Target, a pyridoxamine 5'-phosphate oxidase family protein from Streptosporangiales: MTSELEPLDPGTCLALLQDVPVGRIAWAGQDGTVTVLPVNFAMDGDALVFMTAPGAKLDAVRGGRPLTFEADDLEPALRTAWSVLLTGPAEVVTDPAETERLGALPLAPWARPAGARFVRLTPHKITGRRIPLHPGGVTSERVDPPDDPG

Starting nanobody, numbered sequentially along the chain: QVQLVESGGGLVQAGGSLRLSCAASERLSDFRYMGWFRQAPGKEREFVAAIRIVDGGTDYADSVKGRFTISRDNNKNTISLQMNSLKPEDTAVYYCAAVSRYDRALGRPRLLHWGQGTQVTVSS

A model of the two together, with the target as the first chain:
């Protein structure tokens, strides 16, 4: 029995990103190594938004490099797993009206370090995959009494 | 508190159909996933069908694929399971399940909720 990955169209990929709060941002350094760091993110329409303090993430954005973002979710009990990869240009949000508008996104409570800025990533390339479960991967769960500490 | 209430179970002859419903006490958009499981006497609870709330994507156990259809009605806060071509081996208690969205303000992911179950009996 073999599993087959199901490719997902870009619209589905963008919809799936609304279901998870954390992903990873990645970029290539000058020495050819890749930096990967976690970010809390939210979607603003089709754009991906995160908040970051001064440091490596912000430096990469200001250096003009395209960024790669990845998020995934796994819920074996409901036989759902997917991953989404986005690549595109990122910009630091400087307009005060945009900064105020983005402040309403569900990025608090872990997004308030001093000097933090919003970064908006516009996806130019989007790919995603879903793993359907087959008969050999049946998930089972014992039914417990109502007071079972779960 | 999330409550899930199943209905539509009963006795049916083999080859017949039933439609199960699961009413949620909250909007469906408060969940990431919902689905159906079943448990026959002396067996472990097994997956039947699931729906991803954000886009409606579905998945089914191979034993029910082509015979059962999961669907949702966001206006009524319900999911349903249309069960056609029923067989005696489909006899079980059917449970609705739901996985909550992450509460970003509280940082509380992955609450799995269960209904109380509804009996489906398929006689030969």

None of these binders has been made or tested; all structures and binding effects are computed predictions.

## Variant 1: V54F

Problem: Does V54F affect how the nanobody binds the target?

Solution: It seems to: predicted binding weakens, so the starting design remains the parent, the design on which changes are made. Val54 in CDR2 rests against the target's helical Ala15 and Leu16. With phenylalanine, no reliable pose emerges, perhaps because the ring is too large for this spot.

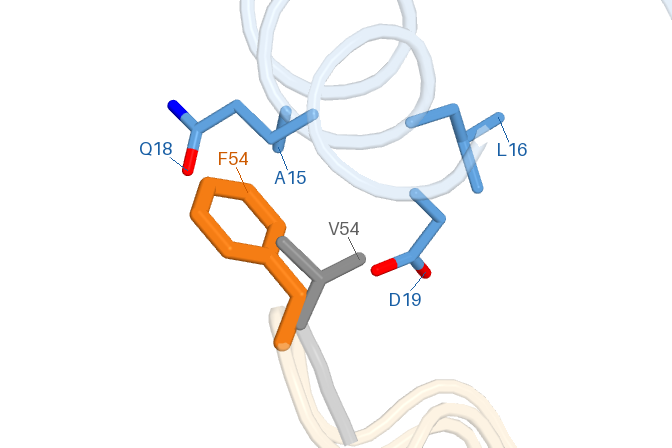
V54F laid onto the parent's pose, with the old side chain gray, the new one orange, and target Ala15, Leu16, Gln18 and Asp19 blue. Each close-up shows one of several predicted models, with close polar atoms joined by dashes; the text counts only contacts that most of the models share.

## Variant 2: R52M

Problem: Will the target be bound less tightly after R52M?

Solution: No, it is predicted to be bound far more tightly, and R52M joins the parent. Arg52 in CDR2 touches target Leu16 but sits near the positive target Arg130. Neutral methionine packs against both, probably relieving repulsion. The pose shifts, and binder Arg101 and Tyr102 gain contact with target Asp19.

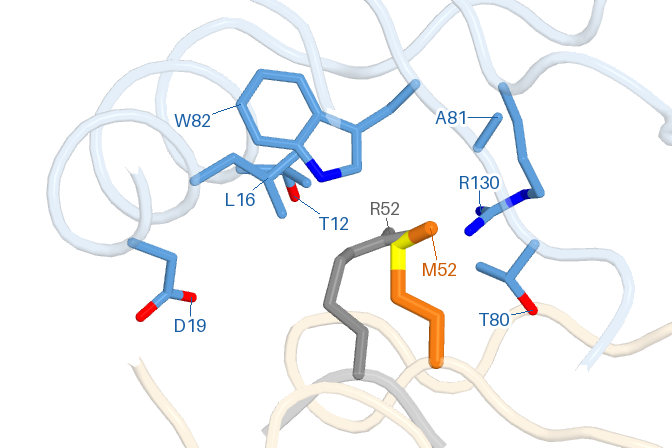
R52M beside target Leu16, Trp82 and Arg130.

## Variant 3: V54T+Y102F

Problem: Does V54T+Y102F give the target a stronger partner than the parent?

Solution: No, a weaker one is predicted, and neither change is kept. Thr54 retains target Leu16 but loses Thr12, while Phe102 in CDR3 retains target Pro21 but loses Asp19. The added hydroxyl in CDR2, the missing one in CDR3, or both could be responsible.

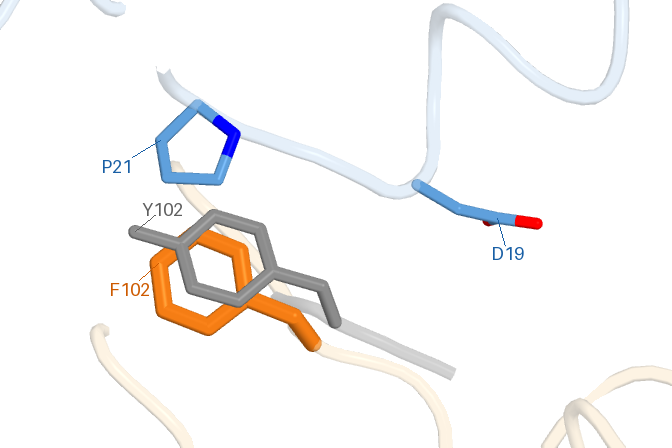
Y102F with target Asp19 and Pro21.

## Variant 4: Y33F+G35S

Problem: Is binding enhanced by Y33F+G35S?

Solution: No, predicted binding is diminished, so the parent stands. Tyr33 in CDR1 hydrogen-bonds to target Asp73 and Trp82. Phenylalanine loses those bonds and the packing against target Thr80 and Trp82, keeping Glu75 and Leu78. Gly35 grazes target Leu78, whereas serine finds no lasting contact. The pose shifts, costing framework contacts with target Leu78 and Arg79, but neither change can be blamed alone.

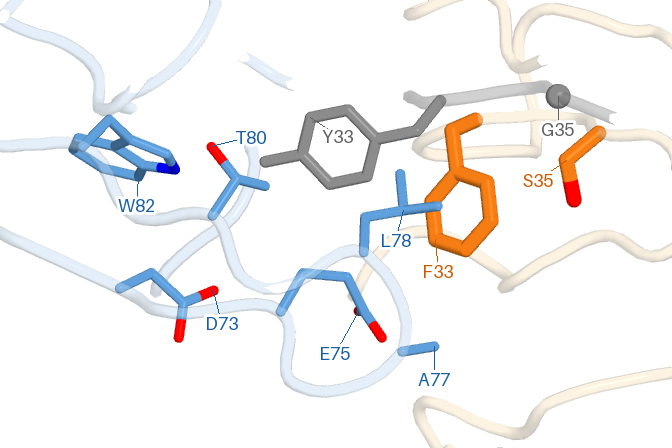
Y33F+G35S among target Asp73, Glu75, Leu78, Thr80 and Trp82.

## Variant 5: G35D

Problem: Can G35D be made without losing binding?

Solution: No, binding is expected to drop sharply, and Gly35 stays. The model cannot place this variant with confidence. Aspartate may crowd the space beside target Leu78 and put a charge against that nonpolar side chain.

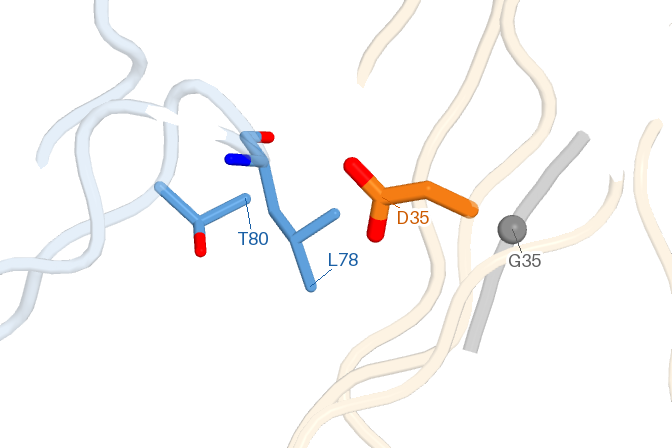
G35D near target Leu78 and Thr80.

## Variant 6: D55S

Problem: True or false: with D55S, the nanobody no longer binds as well as the parent.

Solution: True, it is predicted to bind far less well, and Asp55 stays. This CDR2 aspartate forms a salt bridge with target Arg130, despite lying near the negative target Glu6. Serine keeps the contact with target Thr12 but loses the bridge. The pose shifts and binder Tyr33 loses its hydrogen bonds, suggesting that the bridge helps position the nanobody.

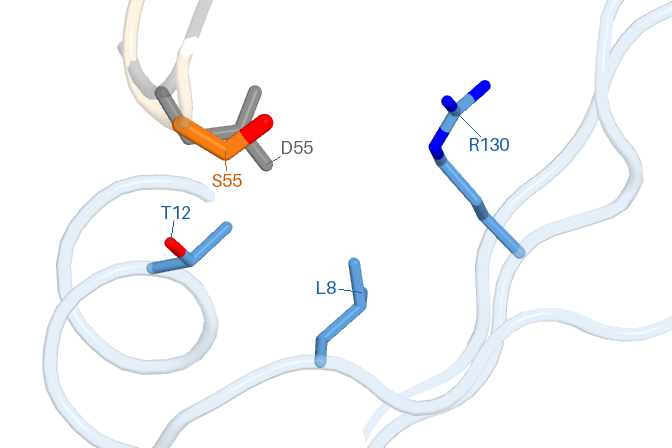
D55S with target Leu8, Thr12 and Arg130.

## Variant 7: R110F

Problem: Does R110F make a difference to binding?

Solution: It seems to: modelled binding weakens, and the change is dropped. Arg110 in CDR3 forms salt bridges with target Asp73 and Glu75 and hydrogen-bonds to the backbone of target Leu74. Phenylalanine only brushes target Asp19, which binder Tyr102 stops packing against. A bulky nonpolar ring may fit poorly in these acidic surroundings.

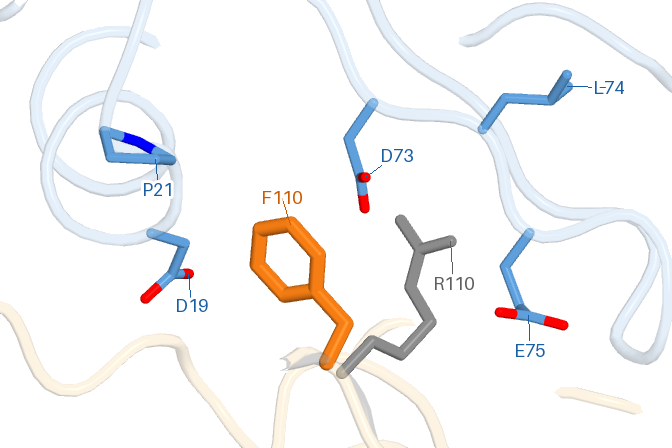
R110F among target Asp19, Asp73, Leu74 and Glu75.

## Variant 8: R101L

Problem: Will R101L loosen the hold on the target?

Solution: No, the predicted hold is about equally tight, and the parent is retained. Arg101 in CDR3 forms a salt bridge with target Asp19, which leucine hardly reaches. Binder Arg32 and Tyr102 gain bonds to that aspartate, possibly compensating, although binder Tyr33 loses its hydrogen bonds.

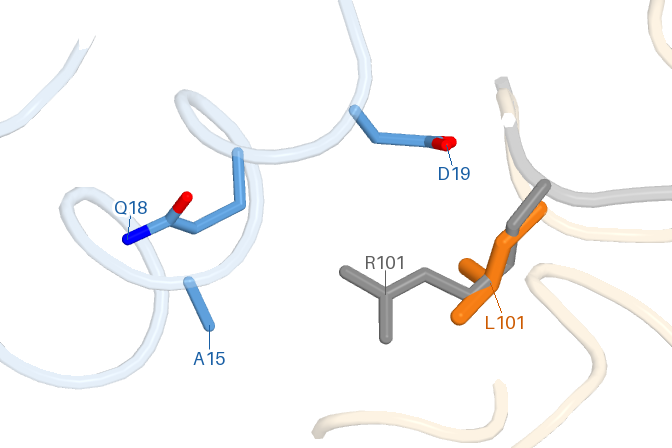
R101L beside target Ala15, Gln18 and Asp19.

## Variant 9: V54Q

Problem: Does V54Q make a stronger partner for the target?

Solution: No, the prediction is a weaker one, and the change is set aside. Val54 contacts target Thr12 and Leu16; glutamine trades Leu16 for Ala15. Binder Arg32 moves toward target Leu16 and Asp19, and both it and binder Tyr33 lose bonds to target Asp73. A polar amide probably suits this largely nonpolar patch less well.

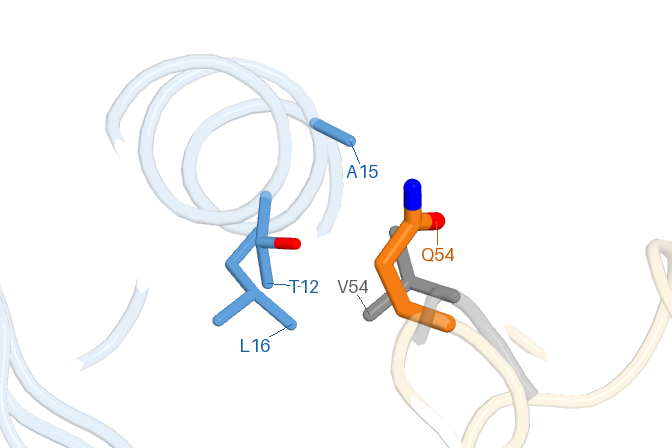
V54Q against target Thr12, Ala15 and Leu16.

## Variant 10: R110G

Problem: Does R110G enhance binding to the target?

Solution: Yes, predicted binding is enhanced, and R110G is carried forward. Glycine gives up arginine's bonds to target Asp73, Leu74 and Glu75 and makes no stable contact, so contacts do not explain the gain. Since phenylalanine fares worse, reduced bulk or greater loop freedom may matter more than removing the charge.

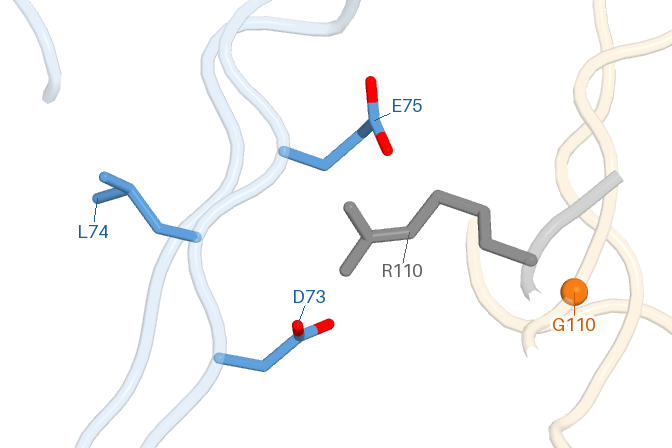
R110G with target Asp73, Leu74 and Glu75.

## Variant 11: A105G

Problem: Can A105G be introduced at no cost to binding?

Solution: No, binding is expected to drop, so Ala105 stays. Both alanine and glycine at this CDR3 position only skim target Pro106. Binder Arg32 loses a hydrogen bond to the backbone of target Asp19. Extra flexibility may unsettle the loop here, but the local contacts offer no explanation.

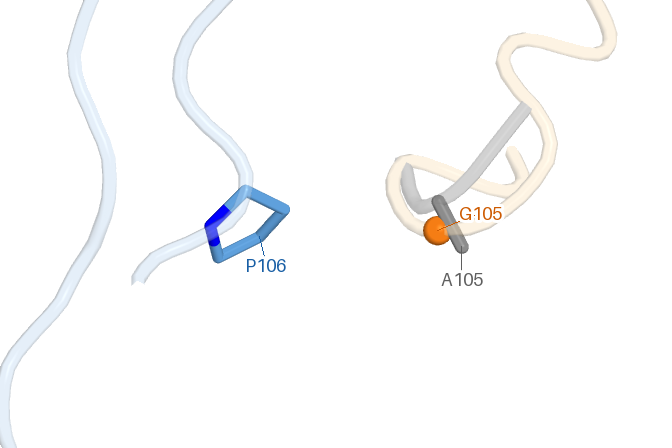
A105G near target Pro106.

## Variant 12: D59Q

Problem: True or false: the D59Q variant binds less well than the parent.

Solution: False; it is predicted to bind about as well, and the parent is unchanged. Asp59 in CDR2 forms a salt bridge with target Arg79, whereas glutamine lies against target Pro132. Either the bridge contributes little or the new packing offsets its loss.

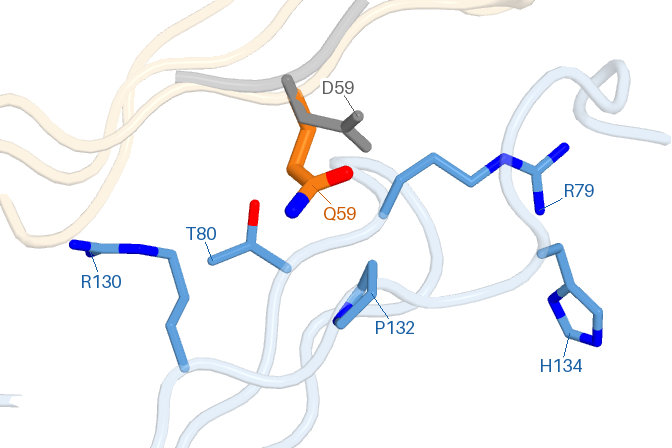
D59Q with target Arg79, Arg130 and Pro132.

## Variant 13: D55G

Problem: Does D55G alter binding to the target?

Solution: It seems to: computed binding weakens, and Asp55 is retained. Glycine loses the salt bridge to target Arg130 and most contact with target Thr12, although the backbone of binder Thr58 gains a hydrogen bond to that arginine. Together with D55S, this suggests that the negative charge is useful.

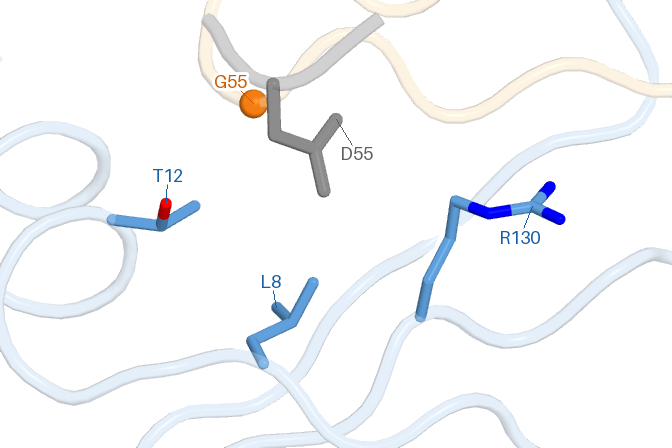
D55G beside target Leu8, Thr12 and Arg130.

## Variant 14: R32I+V54I

Problem: Will the target be bound less tightly after R32I+V54I?

Solution: No, tighter binding is predicted, and both changes enter the parent. In CDR1, Ile32 gives up arginine's bonds to target Asp73 and the Asp19 backbone, and packs against target Leu16 and Asp19. Val54 touches only target Leu16 in the parent, while Ile54 also reaches Thr12 and Ala15. Fuller nonpolar coverage of this helix may outweigh the lost bonds, including those of binder Tyr33, but the credit cannot be divided between the changes.

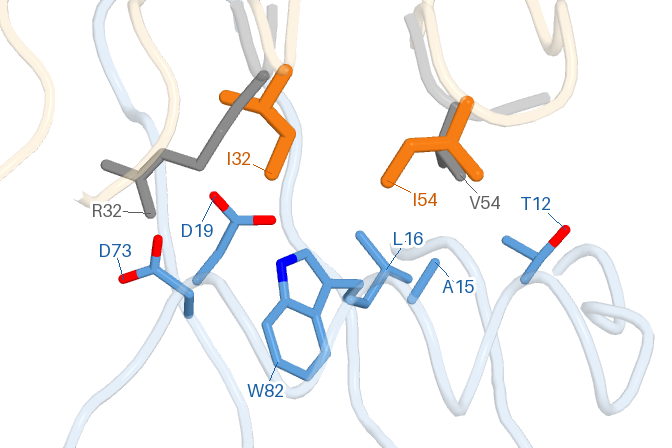
R32I+V54I with target Thr12, Ala15, Leu16, Asp19 and Asp73.

## Variant 15: Y33Q

Problem: Does Y33Q offer the target a stronger partner than the parent?

Solution: No, a far weaker one is predicted, and Tyr33 stays. Like tyrosine, glutamine touches target Glu75, Leu78 and Thr80, and it even adds a hydrogen bond to Thr80. However, binder Met52 and Ile54 both lose target Leu16, so the ring may support the neighbouring CDR2 packing.

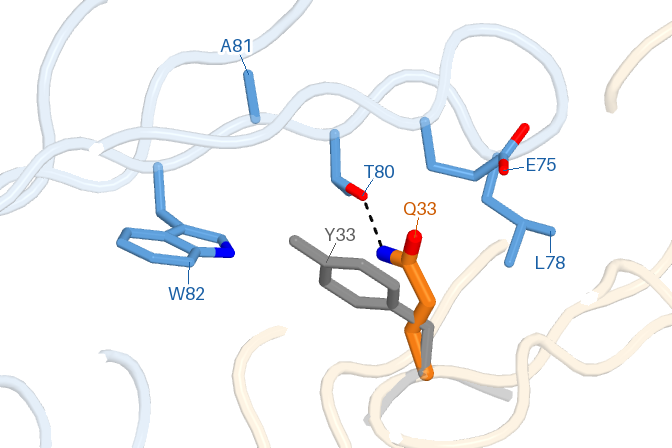
Y33Q among target Glu75, Leu78 and Thr80.

## Variant 16: I32K+M52W

Problem: Is binding enhanced in the I32K+M52W variant?

Solution: No, modelled binding is diminished, and both changes are dropped. Lys32 gains a salt bridge to target Asp73, and Trp52 adds target Leu133 to methionine's contacts with Trp82 and Arg130. The pose shifts and both positions lose target Leu16, a plausible cost that cannot be assigned to either change alone.

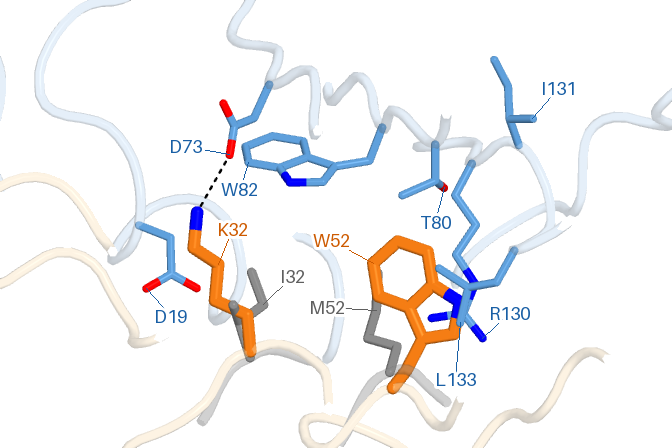
I32K+M52W with target Asp73, Trp82, Arg130 and Leu133.

## Variant 17: A50Y

Problem: Can A50Y be made without losing binding?

Solution: Yes, binding is expected to improve, and A50Y is kept. Ala50 in CDR2 touches only target Leu78. Tyrosine preserves that contact and adds packing and a hydrogen bond with target Thr80. It probably fills spare room, although binder Val99 loses touch with target Leu78.

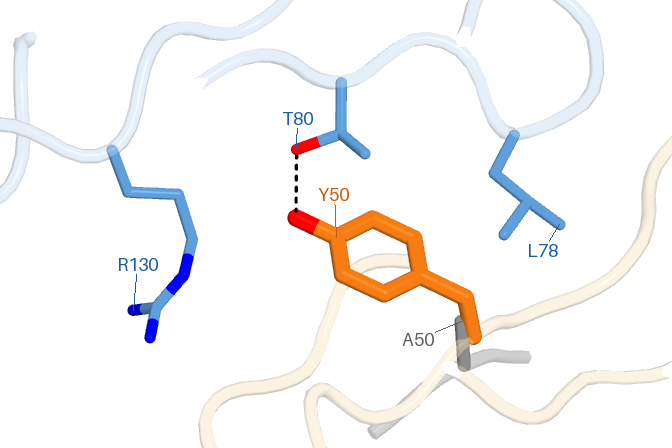
A50Y beside target Leu78, Thr80 and Arg130.

## Variant 18: I32K+Y33W

Problem: True or false: with I32K+Y33W, the nanobody binds less well than the parent.

Solution: True, predicted binding is poorer, and neither change is kept. Lys32 trades target Leu16 for salt bridges with target Asp73 and Glu75. Trp33 hydrogen-bonds to target Glu75 but loses Thr80, as does binder Tyr50 in the shifted pose. Lost helix packing, the larger ring, or both may be the cause.

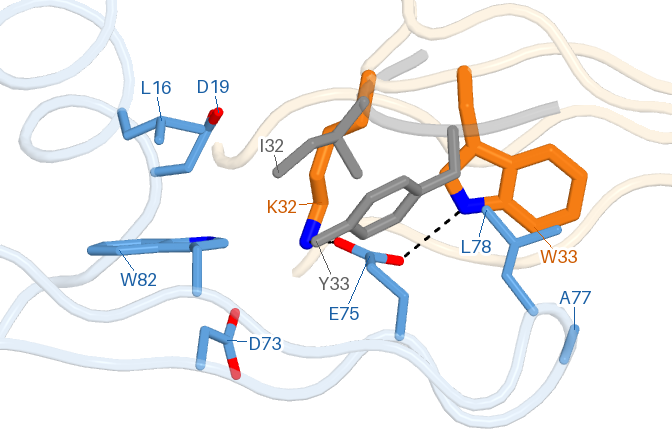
I32K+Y33W among target Leu16, Asp73, Glu75 and Leu78.

## What the predictions favor

The best design carries R32I+A50Y+R52M+V54I+R110G and is predicted, with a confidently modelled interface, to bind far better than the starting nanobody.

Final sequence: QVQLVESGGGLVQAGGSLRLSCAASERLSDFIYMGWFRQAPGKEREFVAYIMIIDGGTDYADSVKGRFTISRDNNKNTISLQMNSLKPEDTAVYYCAAVSRYDRALGRPGLLHWGQGTQVTVSS

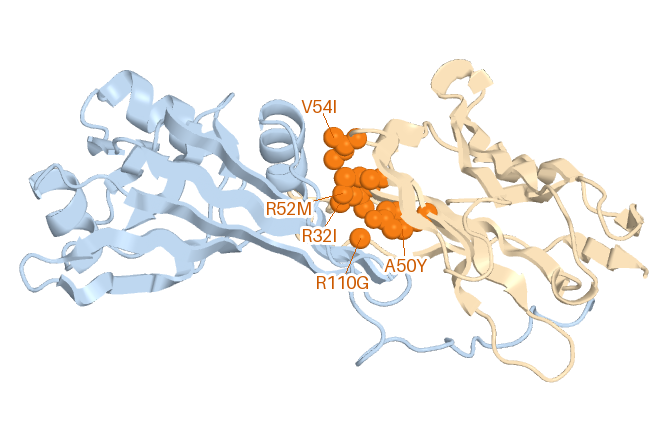
The whole final complex, with the target pale blue, the binder pale orange and the side chains that differ from the start as orange spheres.

Against the target helix bearing Thr12, Ala15 and Leu16, the predictions favor medium-sized nonpolar side chains: binder Ile32, Met52 and Ile54. Around target Leu78 and Thr80 they favor aromatic rings, with binder Tyr33 and Tyr50 joined by framework Phe37 and Phe47. Near target Arg130, they favor a neutral residue at binder position 52 and a negative one at 55.

In CDR3, Arg101 and Tyr102 engage target Asp19, though Arg101 appears replaceable. Binder Arg104, never varied, hydrogen-bonds to the backbone of target Leu17, Val20 and Phe41. Glycine is preferred at binder positions 35 and 110, and alanine over glycine at 105.

On this evidence, a binder should avoid positive charge beside target Arg130, polar or aromatic residues at position 54, and replacement of Tyr33 or Asp55. Extra salt bridges to target Asp73 and Glu75 appear a poor trade for packing against target Leu16.